A tryptophan on a loop, one of three tryptophans in the site, was the most distinctive residue on this face of the ribosomal silencing factor RsfS from Spirochaetota. All structures and outcomes below were computed, and none was checked by experiment.

The target sequence: MSDAGTKQLVAEIARFITDHKGKDPVVIDVSEQAGWTDFFVVATVMSLGHLKGITRELWSFLKERNVEVFNRHKGVAGDGWELIDCGSIIIHLMSEELRDFYALEKLWHKGEKVDFLKVALEDKEPLV

The starting design, a 63-residue minibinder: DEEAEKFKEELEEFIASLKKRGIEDPGEIKKALLFHFSYVILENDLPDELLEVLNEVMREISQ

In silico complex, binder last:
């Protein structure tokens, strides 16, 4: 069960990841399948340095919006997969190799993909 | 059924082992479960019943 406020936030997160060079972000509405969260955001990072950079920037982005992060790490993940648990939104930043190997999108394949660019443009940006 | 109960016990034992190692943050536990079980499960195709058990355990951790 997802609501409009959470859908807007997840679209903002996906756009933020895109702006920071996260590759091929996908937003999946899993609210009817998972029961423990509403959205997955999955994106590819190009290196451990890129992962560390996006993660740090994303923590600040979420803090500015008063989004609770339940698993804020004190260290930086060295395995190429960072999970950021925002409760109703789970963010997965993964190397290409890990993203292909674990195929989280395939595991929740019944989830609905969200066109996050359309949501963000309609709610946040003026028509050009 | 018996397969679902065995899977749930396996998940709970894995979580208990993480807690013994000092891993108690809910997000870290969720990551470890996904890391450990999605790899194994994808090679054998996870039946919907077992995915639901995984989701049940994930819900308990999120509380």
């Amino acid at each position: 069960m997802s609501d409009a406020g959470t859908k807007q936030l997840v679209a903002e997160i996906a756009r933020f990841i895109t702006d920071h060079k996260g590759k091929d972000p996908v937003v999946i509405d899993v609210s009817e399948q998972a029961g423990w969260t509403d959205f997955f955001v999955v994106a590819t990072v190009m290196s451990l340095g890129h992962l560390k950079g996006i993660t740090r920037e994303l923590w600040s982005f979420l803090k500015e919006r008063n989004v609770e992060v339940f698993n804020r790490h004190k260290g930086v993940a060295g395995d190429g997969w960072e999970l950021i648990d925002c409760g109703s939104i789970i963010i997965h930043l993964m190397s290409e190799e890990l993203r292909d190997f674990y195929a989280l999108e395939k595991l929740w394949h019944k989830g609905e993909k969200v066109d996050f660019l359309k949501v963000a443009l309609e709610d946040k940006e003026p028509l050009v | 059924d018996e397969e679902a109960e065995k899977f749930k016990e396996e998940l709970e034992e894995f979580i208990a082992s993480l807690k013994k190692r000092g891993i108690e943050d809910p997000g870290e536990i969720k990551k470890a479960l996904l890391f450990h079980f999605s790899y194994v499960i994808l090679e054998n195709d996870l039946p919907d019943e077992l995915l639901e058990v995984l989701n049940e355990v994930m819900r308990e951790i999120s509380q």

Each variant was made by editing the template, meaning the best binder design up to that point.

## Variant 1: K30Y

K30Y, in the binder's second helix, was predicted to be very helpful. The starting design had no reliable placement on RsfS, but now Y30 lay against target W36, F40 and H92 and hydrogen-bonded to target W108. Tyrosine probably suited this aromatic pocket by offering both a broad ring and a polar tip. This variant became the template.

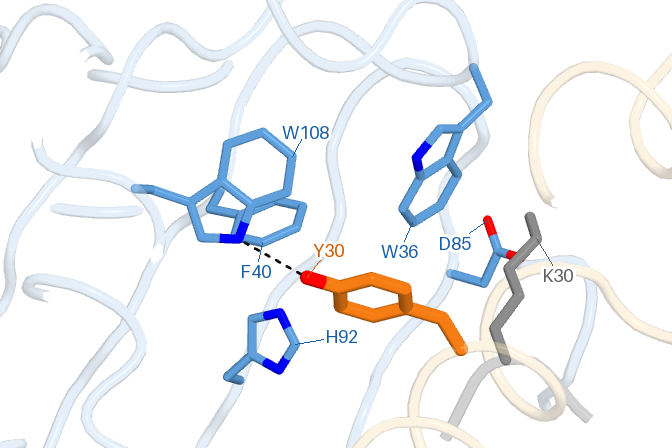
K30Y beside target W36, F40, H92 and W108, with the old side chain gray, the new one orange and target residues blue. Only one of the repeated predictions is pictured each time, with dashes for its possible hydrogen bonds; the discussion ignores those that don't recur across predictions.

## Variant 2: K31H, L51I, R59D

Together, K31H, L51I and R59D were predicted to be very harmful, leaving no dependable binding mode. Binder K31 had formed a salt bridge with target D79. On the third helix, L51 had touched target W108, and R59 had hydrogen-bonded to the backbone of target Q33 and A34. With all three disturbed, no single edit could be blamed.

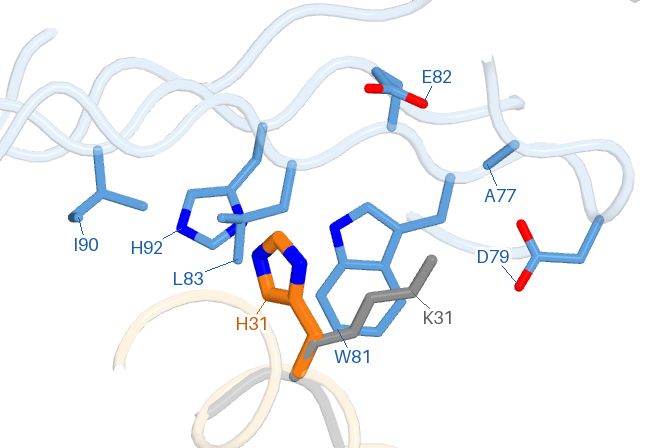
K31H, laid onto the template's pose, near target D79, W81 and L83.

## Variant 3: D25N, L33E, L34F

The combination of D25N, L33E and L34F was predicted to be severely harmful, and the binder could not be placed with confidence. Binder D25 had met target N71 and D85, and binder L34 had met target W81. Binder L33 had no consistent target partner, so a charge there may have upset the binder's own fold, although the edits were not separated.

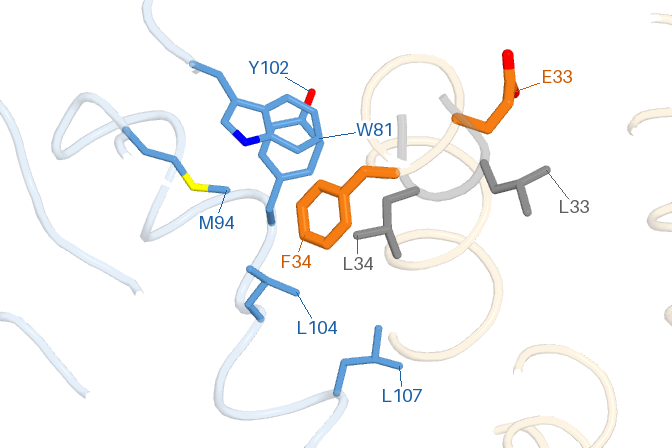
L34F and L33E with target W81, Y102, L104 and L107.

## Variant 4: K31E

Reversing a charge with K31E was predicted to be harmful. The lysine had paired with target D79, hydrogen-bonded to the backbone of target W81, and lain along W81 and L83. Glutamate touched only target A77 and L83, and binder E28 lost its hydrogen bond to target N71. An uncompensated negative charge near D79 may have shifted the helix.

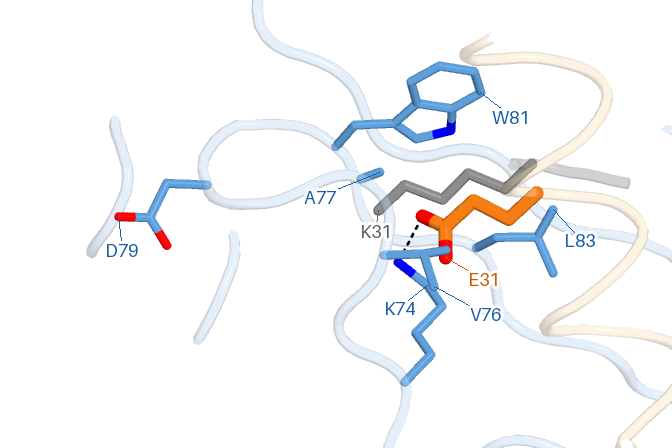
K31E near target A77, D79, W81 and L83.

## Variant 5: F35R

F35R, one helical turn further along, was predicted to be helpful. Phenylalanine had only grazed target Y102, whereas arginine formed a salt bridge with target D79 and rested on target W81. A long, positive side chain seemed well matched to an acid beside an aromatic ring. The edit joined K30Y in the template.

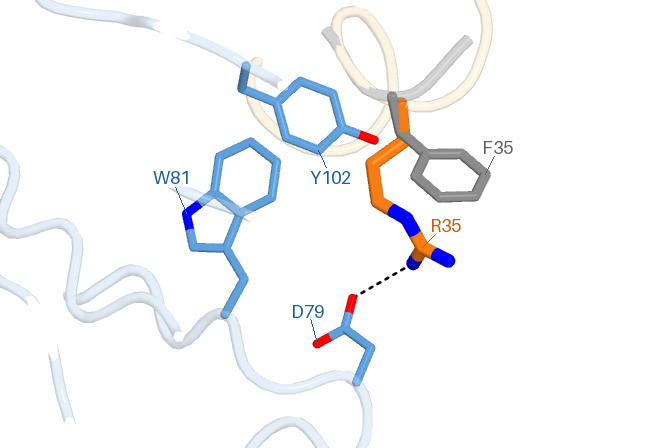
F35R with target D79, W81 and Y102.

## Variant 6: D25E

Lengthening a binder loop residue with D25E was predicted to be harmless but brought no gain. Aspartate had touched target F70, N71 and D85, sitting close to the like charge of D85. Glutamate kept only F70, so reduced repulsion may have offset lost packing. The template stayed as it was.

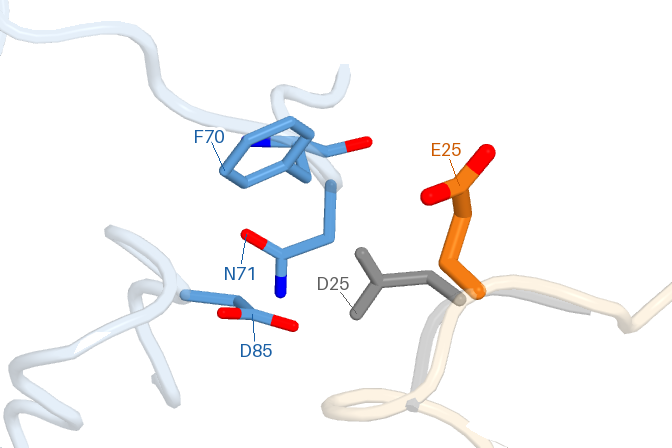
D25E beside target F70, N71 and D85.

## Variant 7: K31L

K31L came out as neutral in the prediction and was not kept. Leucine gave up the salt bridge to target D79 and the backbone hydrogen bond to target W81, but still lay against W81 and L83. With binder R35 now available to D79, hydrocarbon contact at position 31 was apparently enough.

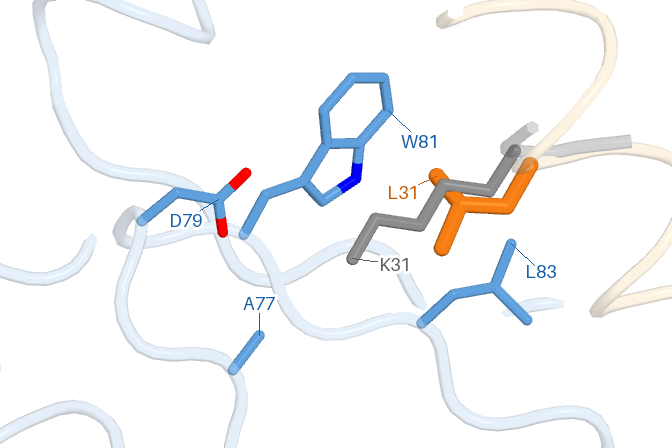
K31L near target D79, W81 and L83.

## Variant 8: E28I, K31G, M58K

Made together, E28I, K31G and M58K were predicted to be very harmful, and no convincing complex emerged. The edits removed the side chain that hydrogen-bonded to target N71, stripped away the one covering target W81 and L83, and put a charge where methionine had met target W36. Any of these could have contributed.

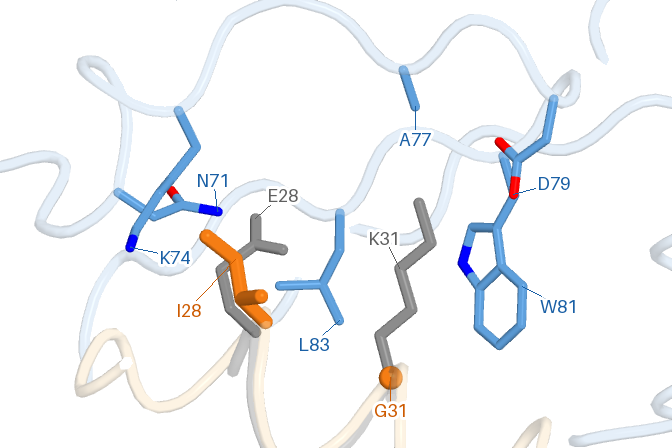
K31G and E28I, laid onto the template's pose, near target N71, D79, W81 and L83.

## Variant 9: Y30E

Y30E alone was predicted to be strongly harmful. Glutamate still reached target W36 and F40, but lost target H92 and W108, including the hydrogen bond to W108. A smaller, charged group probably could neither fill the aromatic pocket nor repay the cost of leaving water.

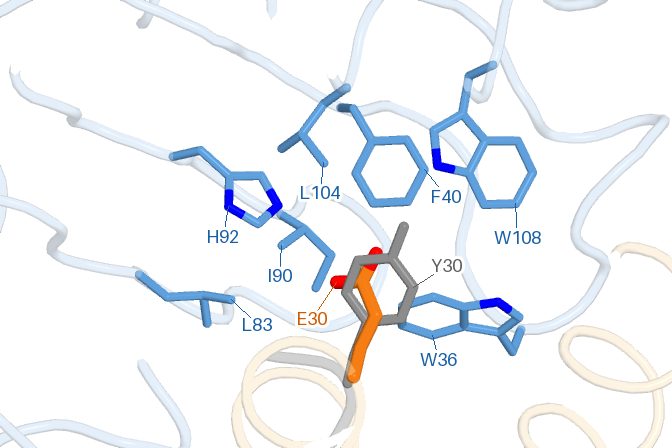
Y30E among target W36, F40, H92 and W108.

## Variant 10: L34F, I41V, L51A

The prediction for L34F, I41V and L51A was that they were very harmful as a set. Binder F34 reached beyond target W81 to Y102, L104 and L107. However, the shortened V41 lost target L107, A51 lost target L107 and W108, and binder Y30 no longer packed against W108. Both crowding and lost hydrophobic contact were plausible causes.

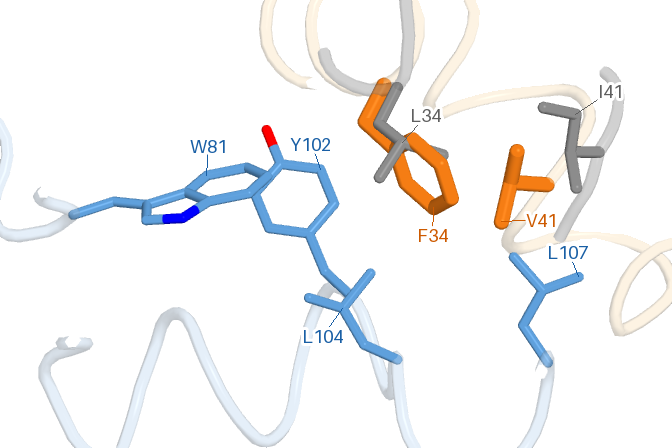
L34F and I41V with target W81, Y102, L104 and L107.

## Variant 11: D25N, E28D, P47T

D25N, E28D and P47T were jointly predicted to be helpful. Binder N25 hydrogen-bonded to target D85, where two acids had previously faced each other. Binder D28 kept the hydrogen bond to target N71 and added one to H73, while binder T47 merely brushed target L107. Better polar matching was a likely explanation, though no edit was tested alone. All three entered the template.

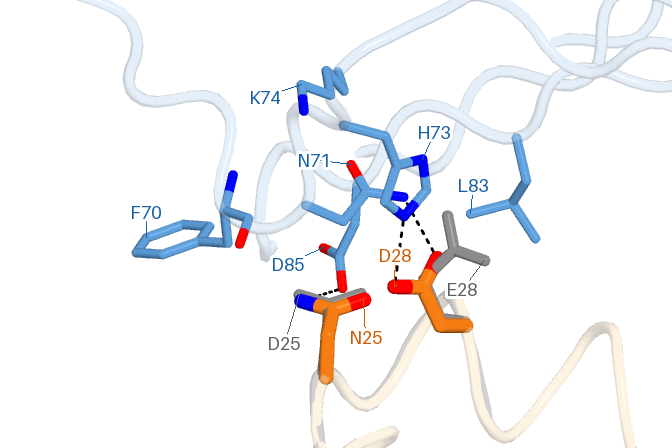
D25N and E28D near target N71, H73 and D85.

## Variant 12: Y39W

Y39W was predicted to be harmless, with no advantage, and was not adopted. Neither ring at this second-helix position made lasting contact with the target, which probably explained the indifference.

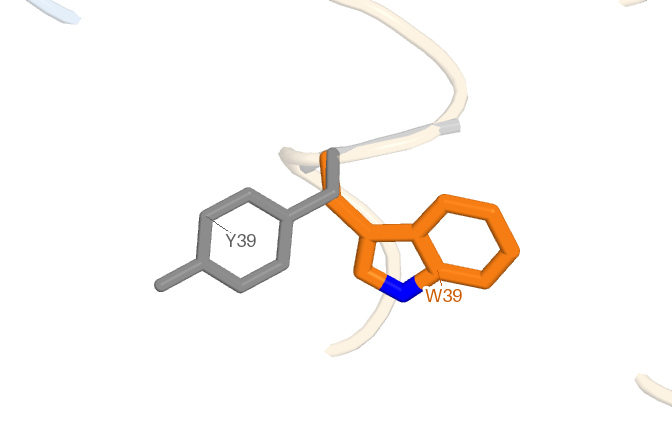
Y39W, with no target residue close enough to be drawn.

## Variant 13: L34F

On its own, L34F was predicted to be harmful. Leucine had touched only target W81, and phenylalanine added target Y102, L104 and L107, yet binder Y30 again lost its packing against target W108. The larger ring may have won its contacts at the expense of a more valuable neighbour one turn away.

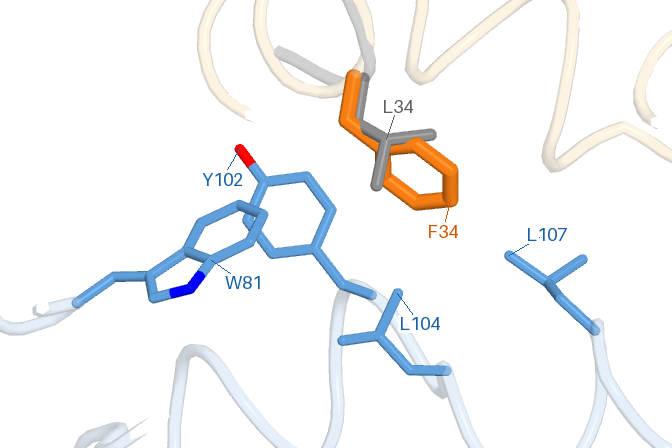
L34F among target W81, Y102, L104 and L107.

## Variant 14: M58S

In the third helix, M58S was predicted to be very harmful. Serine still touched target W36, but hydrogen bonds from binder D48, N55 and R59 to target H109, W36 and the A34 backbone, respectively, disappeared. Methionine's long nonpolar side chain may have seated the helix so that those bonds could form.

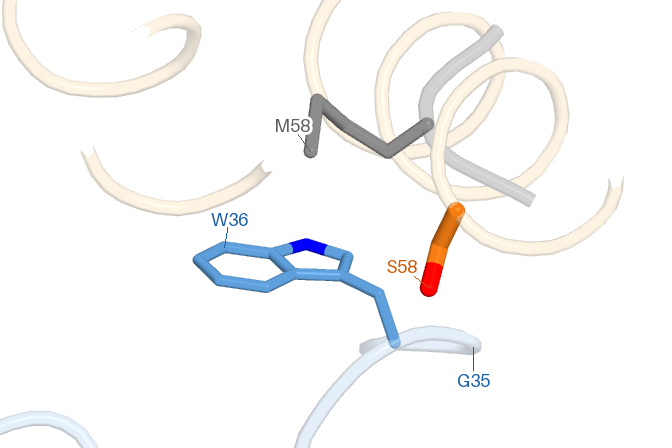
M58S near target G35 and W36, with the old binder laid onto the new pose.

## Variant 15: E2R, G27S, L34F

Combining E2R, G27S and L34F was predicted to be strongly harmful. Position 2, on the first helix, had no regular target contact before or after. Binder G27 had hydrogen-bonded to target D85 through its backbone, and serine also bonded to D85 while pressing against it and target L83. Binder F34 made the same extra contacts as before, and Y30 again lost packing with target W108. The contacts did not clearly explain why this fared worse than L34F alone.

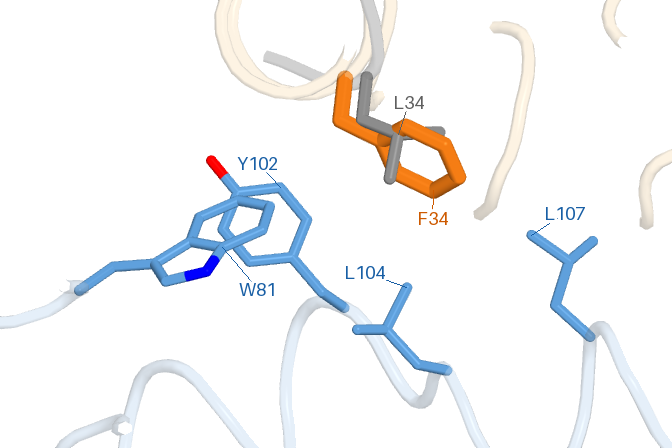
L34F beside target W81, Y102, L104 and L107.

## Variant 16: N55F

N55F was a harmful edit according to the prediction. Asparagine had hydrogen-bonded to target W36 and the Q33 backbone while touching target A34 and W108. Phenylalanine simply leaned on Q33 and A34. Despite the nearby tryptophans, this third-helix position seemed to need a compact polar group more than another ring.

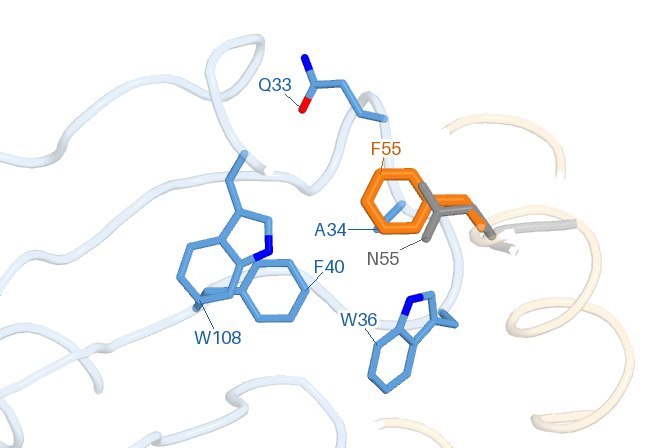
N55F with target Q33, A34, W36 and W108.

## Variant 17: S62W

Near the binder's C-terminus, S62W was predicted to be harmful. Serine had lightly touched target W36, whereas tryptophan lay against target G87. That exchange offered no clear reason for the decline.

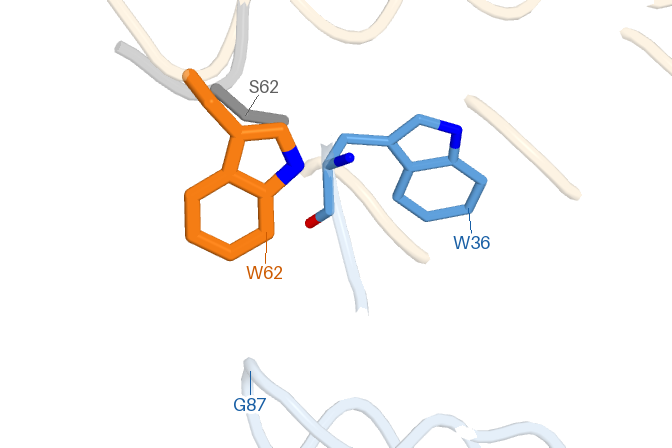
S62W near target W36 and G87.

## Variant 18: K31E

Repeated on the current template, K31E was predicted to be harmless, though no improvement, and was not kept. Glutamate lost the bonds to target D79 and the W81 backbone but stayed against W81 and L83, and binder D48 gained a salt bridge with target K110. Binder R35, absent from variant 4, may have made the reversal tolerable by pairing with D79, although the template had also changed elsewhere.

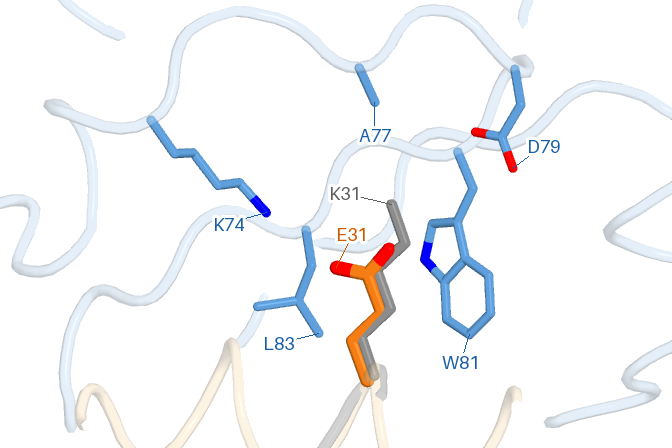
K31E beside target D79, W81 and L83.

## The final design

The best design was variant 11, which carried D25N, E28D, K30Y, F35R and P47T. Its predicted interface was confident and far better than that of the start.

Its sequence: DEEAEKFKEELEEFIASLKKRGIENPGDIYKALLRHFSYVILENDLTDELLEVLNEVMREISQ

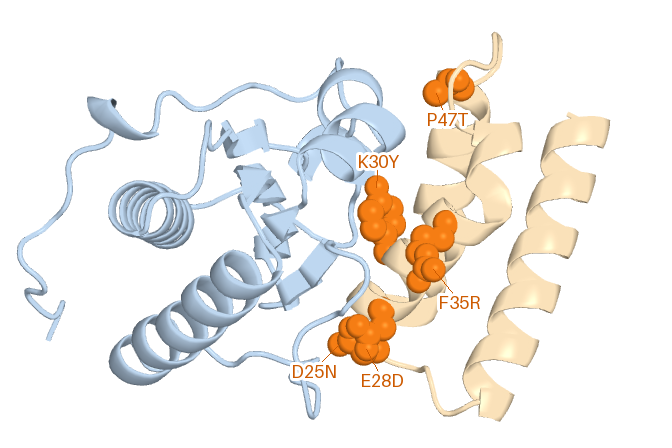
The whole final complex, with the target pale blue, the binder pale orange and side chains that differ from the start as orange spheres.

## What RsfS wanted from a binder

Above all, the predictions favored tyrosine at binder position 30, set among target W36, F40 and W108. Along the same helix they favored leucine at 34 against target W81, and arginine at 35 beside target D79. With that arginine present, position 31 accepted lysine, leucine or glutamate, each long enough to cover target W81 and L83.

On the third helix, the predictions favored a hydrogen-bonding asparagine at 55 and a nonpolar methionine at 58, both meeting target W36. Binder L51 and R59 extended this surface but were never edited alone. Short polar residues at 25 and 28, bonded to target D85, N71 and H73, were favored as part of a group.

The changes to avoid, by these predictions, were an acid at 30, an acid at 31 without a nearby positive partner for target D79, a small polar residue at 58, and bulky aromatic rings at 34, 55 or 62.